User: The target is an EthD domain-containing protein, with this sequence: MIKILCFLRRKDGMTLAEFKAYYENNHAPLIKRLLPFYDSYKRNFAAEVQNYATGHIDNKAAGARDFDVVTELTFSSQENYQKMIDALSDPVIGGEIARDEENIFDRDDIRVFLVEECE

The starting design is a 76-residue minibinder: ESEERRFRRRMARRFRRLLRELESQGGRDPRLERLLREALEAARDPDSPADPREFTTQLLIAQFMFALFLLRLRQQ

The predicted pose of the binder on its target:
Amino acid sequence: MIKILCFLRRKDGMTLAEFKAYYENNHAPLIKRLLPFYDSYKRNFAAEVQNYATGHIDNKAAGARDFDVVTELTFSSQENYQKMIDALSDPVIGGEIARDEENIFDRDDIRVFLVEECE
Amino acid sequence: ESEERRFRRRMARRFRRLLRELESQGGRDPRLERLLREALEAARDPDSPADPREFTTQLLIAQFMFALFLLRLRQQ
């Protein structure tokens, strides 16, 4: 099982509510149609009311929250992961995705991490 | 300085950083190396006709490829 976390910020001028609506009604359906190689595709939106400080927890500190959503993608095999890479590299598929990214994300702040999920 | 030139410099720094990180690892990925070197060259060239959207797409692809490279490197 391969797990990727994408940390994303909304583009300037969007509220969190507008961001979530666009993601769920436009971007996620596009990804499901063009990149159907994942096992699981989950979007974890930051809640608006989480700016607090108590004890050693300080969500108000600069950089404490530097994302608006954490998107999870899992893949059952390296072959399926490579299929996603190949599709993104296709000018038509990649171009359609890139155009939609311009509608929703700060494309200067997309961070991708390979993670090990422990339970 | 124009917005486009600032954007290209940011992209060039990001491609160069990934390329340096790739070179510091104990393995090789020629396809990822080629993508990063070509993207860096294009970003550095002020006369390049490259679409700014393409740099961002290439950086995203490179990040996914780098994750796969790391996964393969950790496997024996």

How does it sit on the target?

Expert: The structures and binding outcomes discussed here are computed predictions, not measurements. The binder's third helix makes most of the contact. Its Ile61, Phe64, Met65 and Leu68 cover a hydrophobic target patch that includes Tyr81, Ile85 and Leu88. At one end, binder Arg53 pairs with target Glu102; at the other, binder Arg72 and Gln75 hydrogen-bond to target Gln78. From the binder's first helix, Arg10 and Arg14 form salt bridges with target Asp108.

User: The first trial is F64M. Binder Phe64 touches target Cys6, Tyr81, Met84, Ile85, Leu88 and Val112. Where does the variant land?

Expert: On par in predicted binding, so the starting design remains the parent, the best so far and the basis for the next trial. Met64 keeps most contacts but loses target Cys6 and Val112. A flexible hydrophobic chain apparently can stand in for the ring.

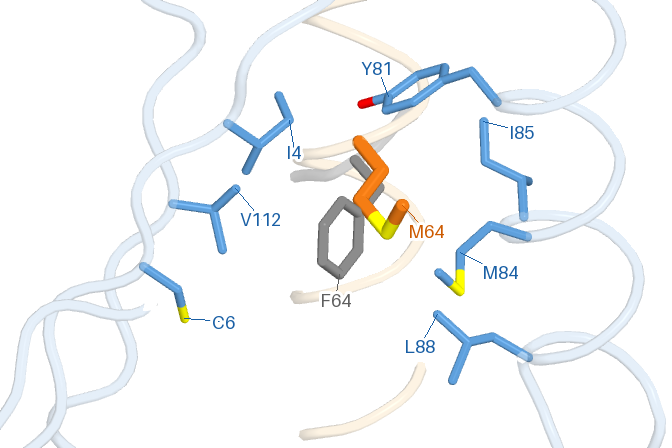
F64M near target Tyr81, Met84 and Leu88, with the old side chain gray, the new one orange and target residues blue. Here and below, any dashes link polar atoms that lie close in one sampled model; the text goes by what most predictions agree on, which may be fewer bonds.

User: Binder Leu71 rests against target Ile2 and Gln78. Can I order L71V without losing binding?

Expert: Yes, binding is predicted to improve, and this becomes the parent. Val71 keeps both contacts and adds target Leu114. The shorter, branched side chain may fit better against the target's strands.

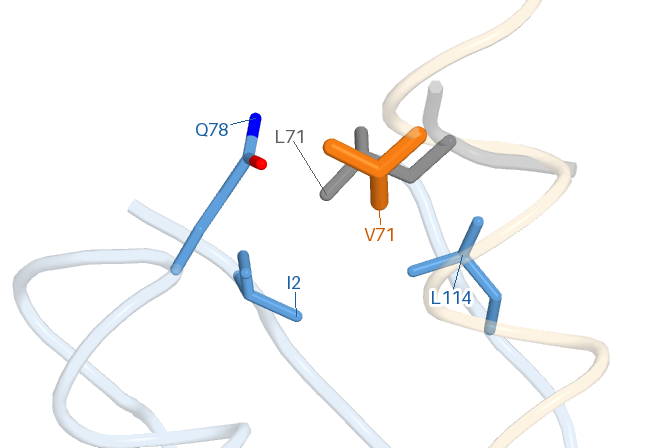
L71V beside target Ile2, Gln78 and Leu114.

User: Is combining R20E, P52A, R53E and F64I likely to hurt? Binder Arg53 pairs with target Glu102, Phe64 fills the hydrophobic patch, and Arg20 and Pro52 make no lasting contact.

Expert: Yes, predicted binding falls sharply, so the parent stays. The variant has no reliable placement from which to read contacts. Glu53 might repel target Glu102, but this trial cannot separate the four replacements.

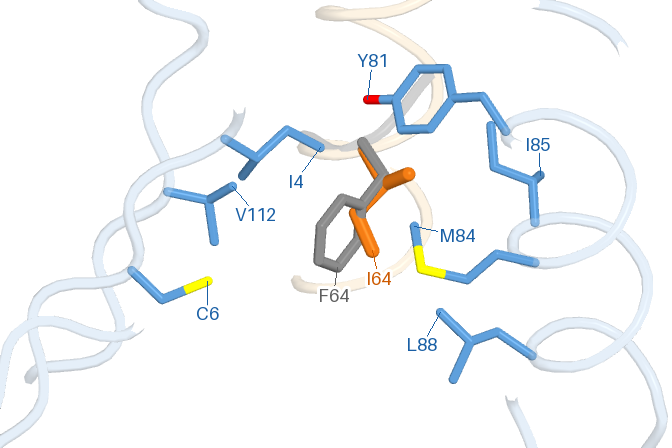
F64I among target Tyr81, Ile85, Leu88 and Val112.

User: How does R53K, M65K, L68E and R72T compare with the parent? The old residues contact, respectively, target Glu102; Ile85; Gln78, Tyr81 and Ile85; and Gln78.

Expert: Far below it in the predictions, with no convincing bound arrangement, and it is dropped. Burying charged Lys65 and Glu68 against the target's hydrophobic patch is a plausible cost, though neither is tested alone.

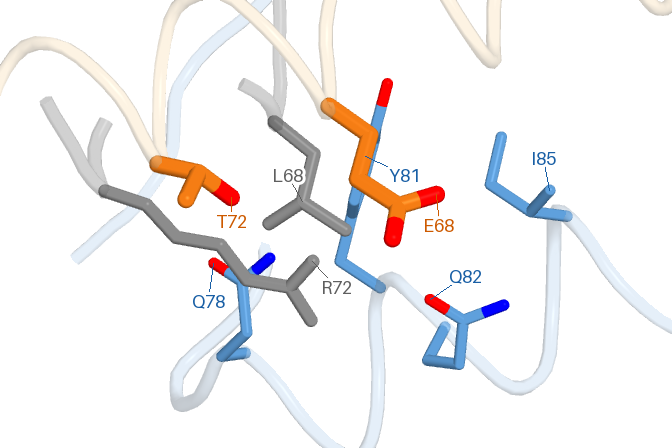
L68E and R72T near target Gln78, Tyr81, Gln82 and Ile85.

User: Binder Phe7, in the first helix, has no stable target contact. Is F7R safe to order?

Expert: Yes, binding is expected to hold steady, though the parent is unchanged. Arg7 only grazes target Asp108, while binder Arg14 loses its salt bridge there, perhaps leaving no net gain.

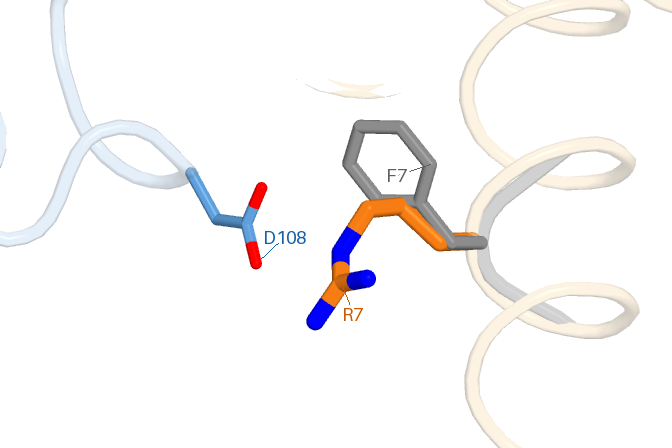
F7R beside target Asp108.

User: Would F7R with T56A, T57S and F64I harm the interaction? Binder Thr56 leans on target Arg107 and Thr57 hydrogen-bonds to it; Phe7 has no partner, and Phe64 occupies the patch.

Expert: No, it is predicted to help, and all four replacements enter the parent. Arg7 forms a salt bridge with target Asp108, Ala56 and Ser57 keep their contacts, and Ile64 meets target Tyr81, Ile85 and Val112. Binder Arg14 loses its salt bridge, but it and Gln63 gain hydrogen bonds to the backbone of target Ile110. Smaller side chains may let the helices settle closer, though no single replacement can take the credit.

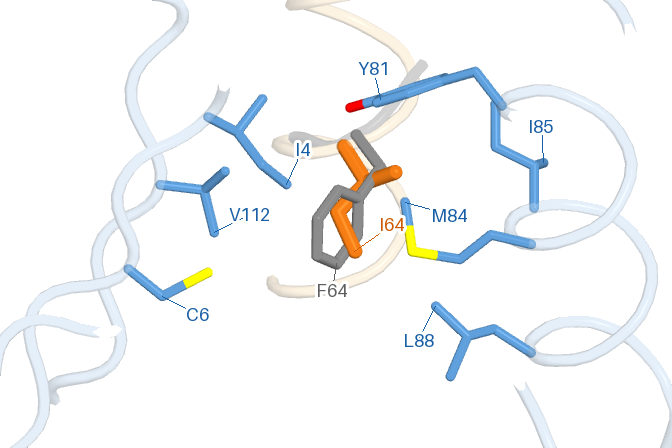
F64I with target Tyr81, Ile85 and Val112.

User: Where does R7G, R14H, A56H and V71S land? Binder Arg7 and Arg14 hold target Asp108, Arg14 also bonds to target Ile110, Ala56 touches target Arg107, and Val71 meets target Ile2, Gln78 and Leu114.

Expert: Far below the parent in computed binding, so it is set aside. No dependable complex emerges. Removing both arginines, crowding position 56 and making position 71 polar could each contribute.

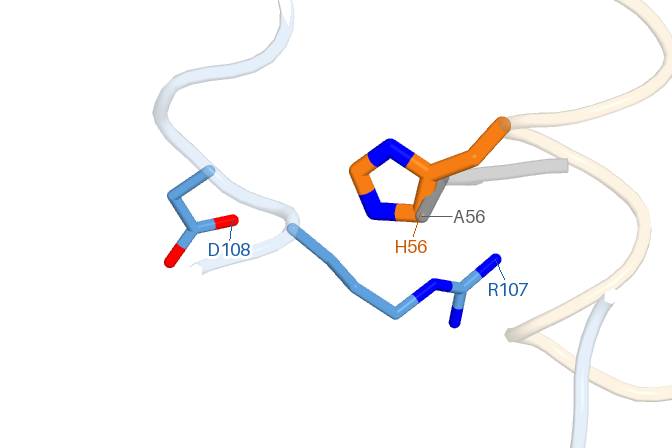
A56H near target Arg107 and Asp108.

User: Binder Arg53 now lies against target Glu102 and makes a backbone hydrogen bond with target Arg107. Can I order R53E alone without worry?

Expert: No, predicted binding drops steeply, and the parent keeps Arg53. The variant's placement is uncertain, but repulsion between the new carboxylate and target Glu102 is a likely reason.

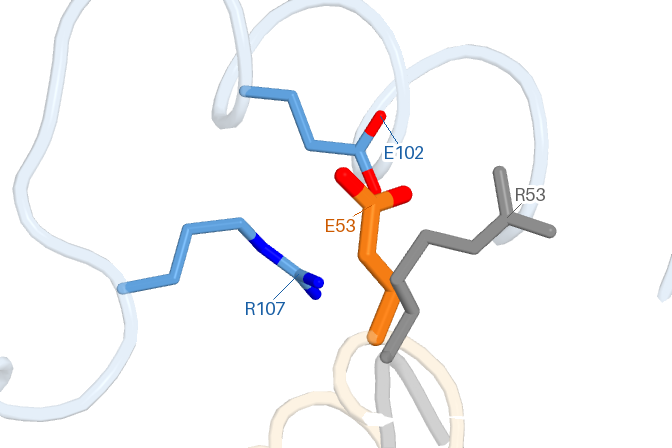
R53E, overlaid on the parent's pose, near target Glu102 and Arg107.

User: Is L59F likely to hurt? Binder Leu59 is in the third helix but makes no consistent target contact.

Expert: No, the modelled interaction stays about the same, and the parent stands. Phe59 finds no steady partner either, which may explain the tolerance, although binder Met11 loses contact with target Asp108 and binder Arg14 with target Ile110.

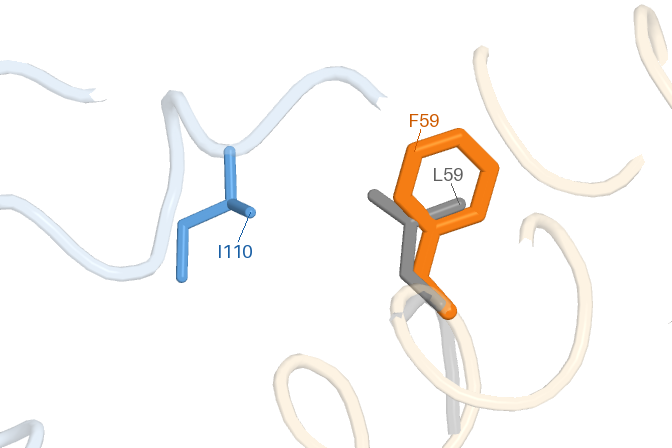
L59F near target Ile110.

User: Where does E3R, P30E, D51E and Q75E fall? Of these binder residues, only Gln75 engages the target, through a hydrogen bond to Gln78.

Expert: Far below the parent, by prediction, and it is not kept. There is no trustworthy docked structure, and the old contacts do not explain so large a loss. An effect on the binder's own fold is possible.

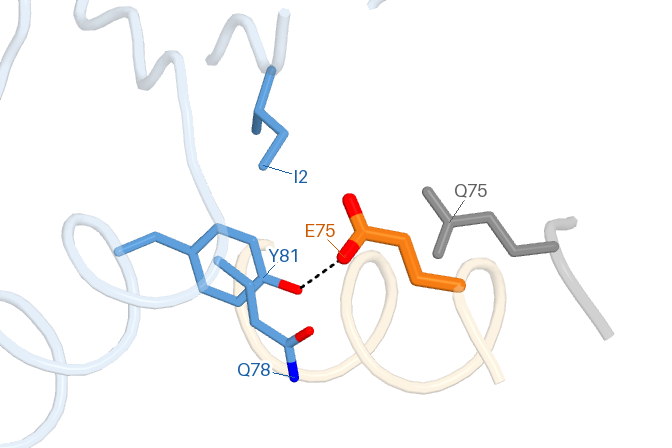
Q75E near target Ile2, Gln78 and Tyr81.

User: Can I order R7T, R31K, R74A and Q75E and keep binding? Binder Arg7 pairs with target Asp108 and Gln75 bonds to target Gln78. Binder Arg31 just brushes target Gln82 and Asp86, as Arg74 does target Leu114.

Expert: No, a large loss is predicted, with no clear binding position, so the parent stays. Losing the Arg7 salt bridge may matter, but the other replacements could share the blame.

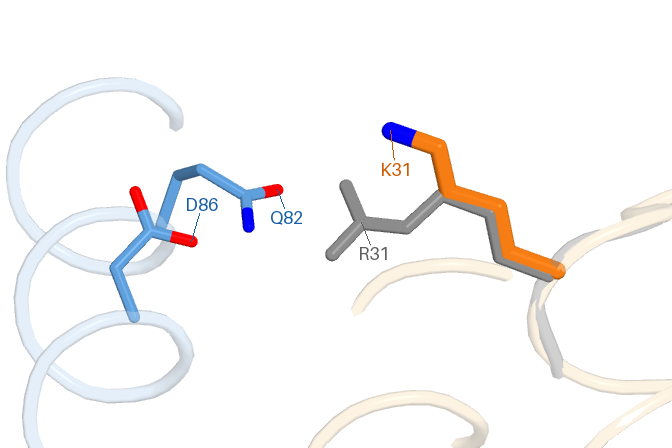
R31K, overlaid on the parent's pose, near target Gln82 and Asp86.

User: Would P52A alone hurt? Binder Pro52 sits early in the third helix, without a regular target contact.

Expert: Yes, it is predicted to hurt badly, and Pro52 is retained. The variant cannot be placed reliably, and contacts offer no explanation. Proline restricts the backbone and often suits the start of a helix, so it may set up the binding helix. Either this replacement or R53E could account for the third trial's loss.

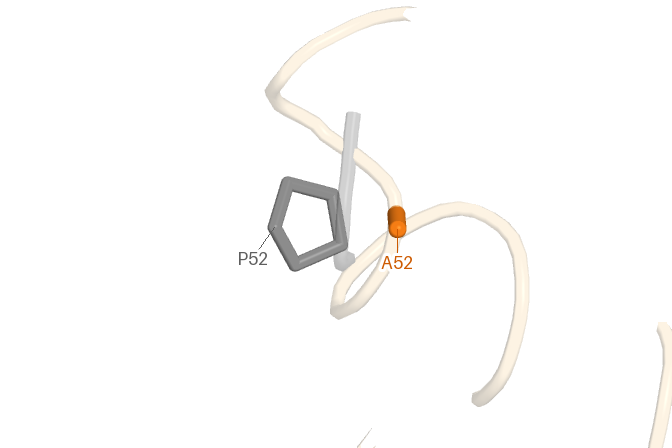
P52A, overlaid on the parent's pose.

User: Where does Q75E land by itself, given binder Gln75's hydrogen bond to target Gln78?

Expert: Level with the parent in predicted binding, so it is not adopted. Glu75 keeps the bond, presumably by accepting it from the target's amide. This replacement alone therefore does not explain the losses in the two combinations containing it.

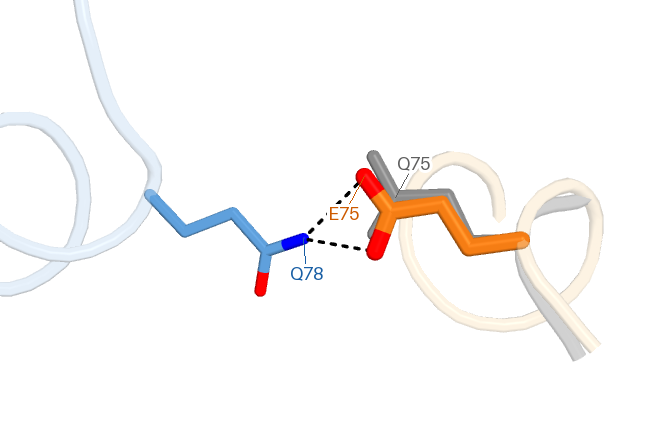
Q75E beside target Gln78.

User: Binder Phe69 has no persistent target contact. Can I safely order F69H?

Expert: Yes, predicted binding holds steady, and the parent remains. His69 also stays out of the interface, probably why the change matters little, while binder Ile64 picks up target Met84.

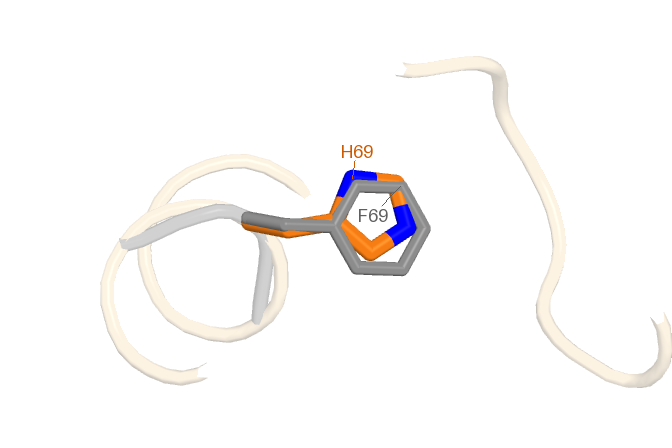
F69H on the binder.

User: Is R14M, R53K, Q63W and R72K likely to do harm? Binder Arg14 bonds to the target backbone at Asp108 and Ile110. Binder Gln63 does so at Ile110 and Val112, also touching target Arg111. Binder Arg53 meets target Glu102 and Arg107, and Arg72 bonds to target Gln78.

Expert: Yes, computed binding is much worse, with no credible complex, and the variant is discarded. Methionine cannot reproduce arginine's hydrogen bonds, and tryptophan may be too bulky against the target strand, but their separate effects are unknown.

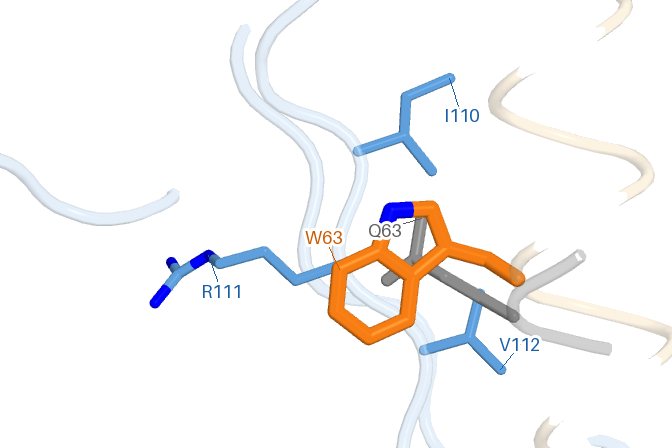
Q63W, overlaid on the parent's pose, near target Ile110, Arg111 and Val112.

User: How does R10Y, R53M, L60K and V71A compare? Binder Arg10 skims target Asp108, and Leu60 skims target Glu101, Ile110 and Val112. Binder Arg53 contacts target Glu102 and Arg107, and Val71 contacts target Ile2, Gln78 and Leu114.

Expert: It is predicted to match the parent, which stays. Tyr10 hydrogen-bonds to the backbone of target Asp108. Met53 lies along target Ala98, Arg99 and Glu102 and keeps the backbone bond, so position 53 needs no positive charge in this setting. Lys60 forms a salt bridge with target Glu101 but approaches the like-charged target Arg107, and Ala71 loses target Gln78. Gains and costs may cancel.

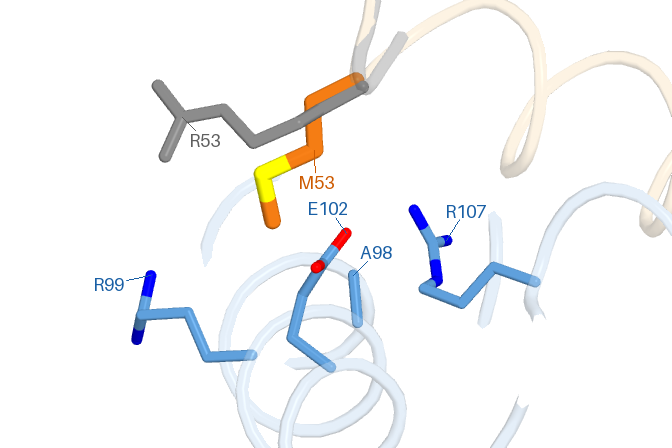
R53M beside target Ala98, Arg99, Glu102 and Arg107.

User: Can I order L73V without losing binding? Binder Leu73 has no steady partner on the target.

Expert: Yes, binding is expected to stay about the same, and the parent is kept. Val73 has no partner either, so the interface probably feels little of the change.

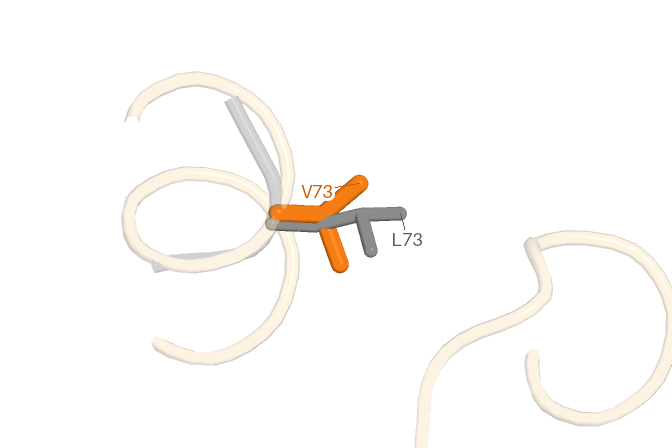
L73V on the binder.

User: Which design comes out best overall?

Expert: The one from the sixth trial, carrying F7R, T56A, T57S, F64I and L71V. It is predicted to bind far better than the start, with a confidently modelled interface. Its sequence is: ESEERRRRRRMARRFRRLLRELESQGGRDPRLERLLREALEAARDPDSPADPREFASQLLIAQIMFALFLVRLRQQ

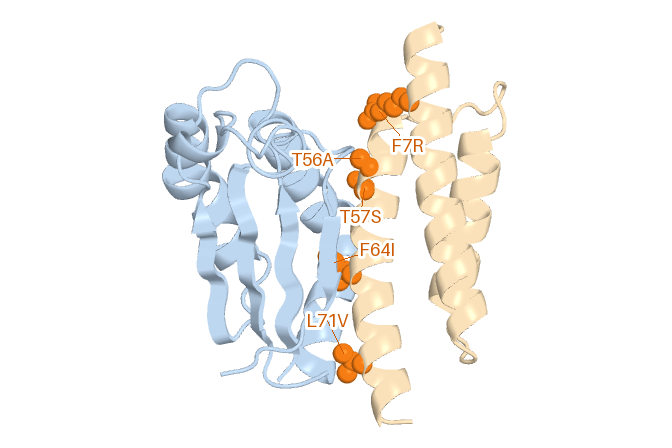
The whole final complex, with the target pale blue, the binder pale orange and side chains that differ from the start as orange spheres.

User: What does this target want from a binder?

Expert: The predictions favor a helix with a hydrophobic center and polar contacts on either side. Binder Ile61, Ile64, Met65 and Leu68 cover the patch around target Tyr81, Ile85 and Leu88, and position 64 need not be aromatic. At binder position 71, valine is preferred to leucine against target Ile2 and Leu114.

Around that center, the favored design uses Arg7 to pair with target Asp108, and Arg14 and Gln63 to hydrogen-bond to the target backbone. Its small Ala56 and Ser57 sit against target Arg107, while its Arg72 and Gln75 bond to target Gln78, with glutamate also serving at 75. Binder positions 59, 69 and 73 tolerate the replacements tried.

The predictions argue most clearly against putting glutamate at binder position 53, beside target Glu102, and against exchanging binder Pro52 for alanine, despite its lack of contacts. Less certainly, since the evidence comes from combined replacements, they disfavor charges on the hydrophobic patch and the loss of side chains that hold target Asp108 and the neighboring backbone.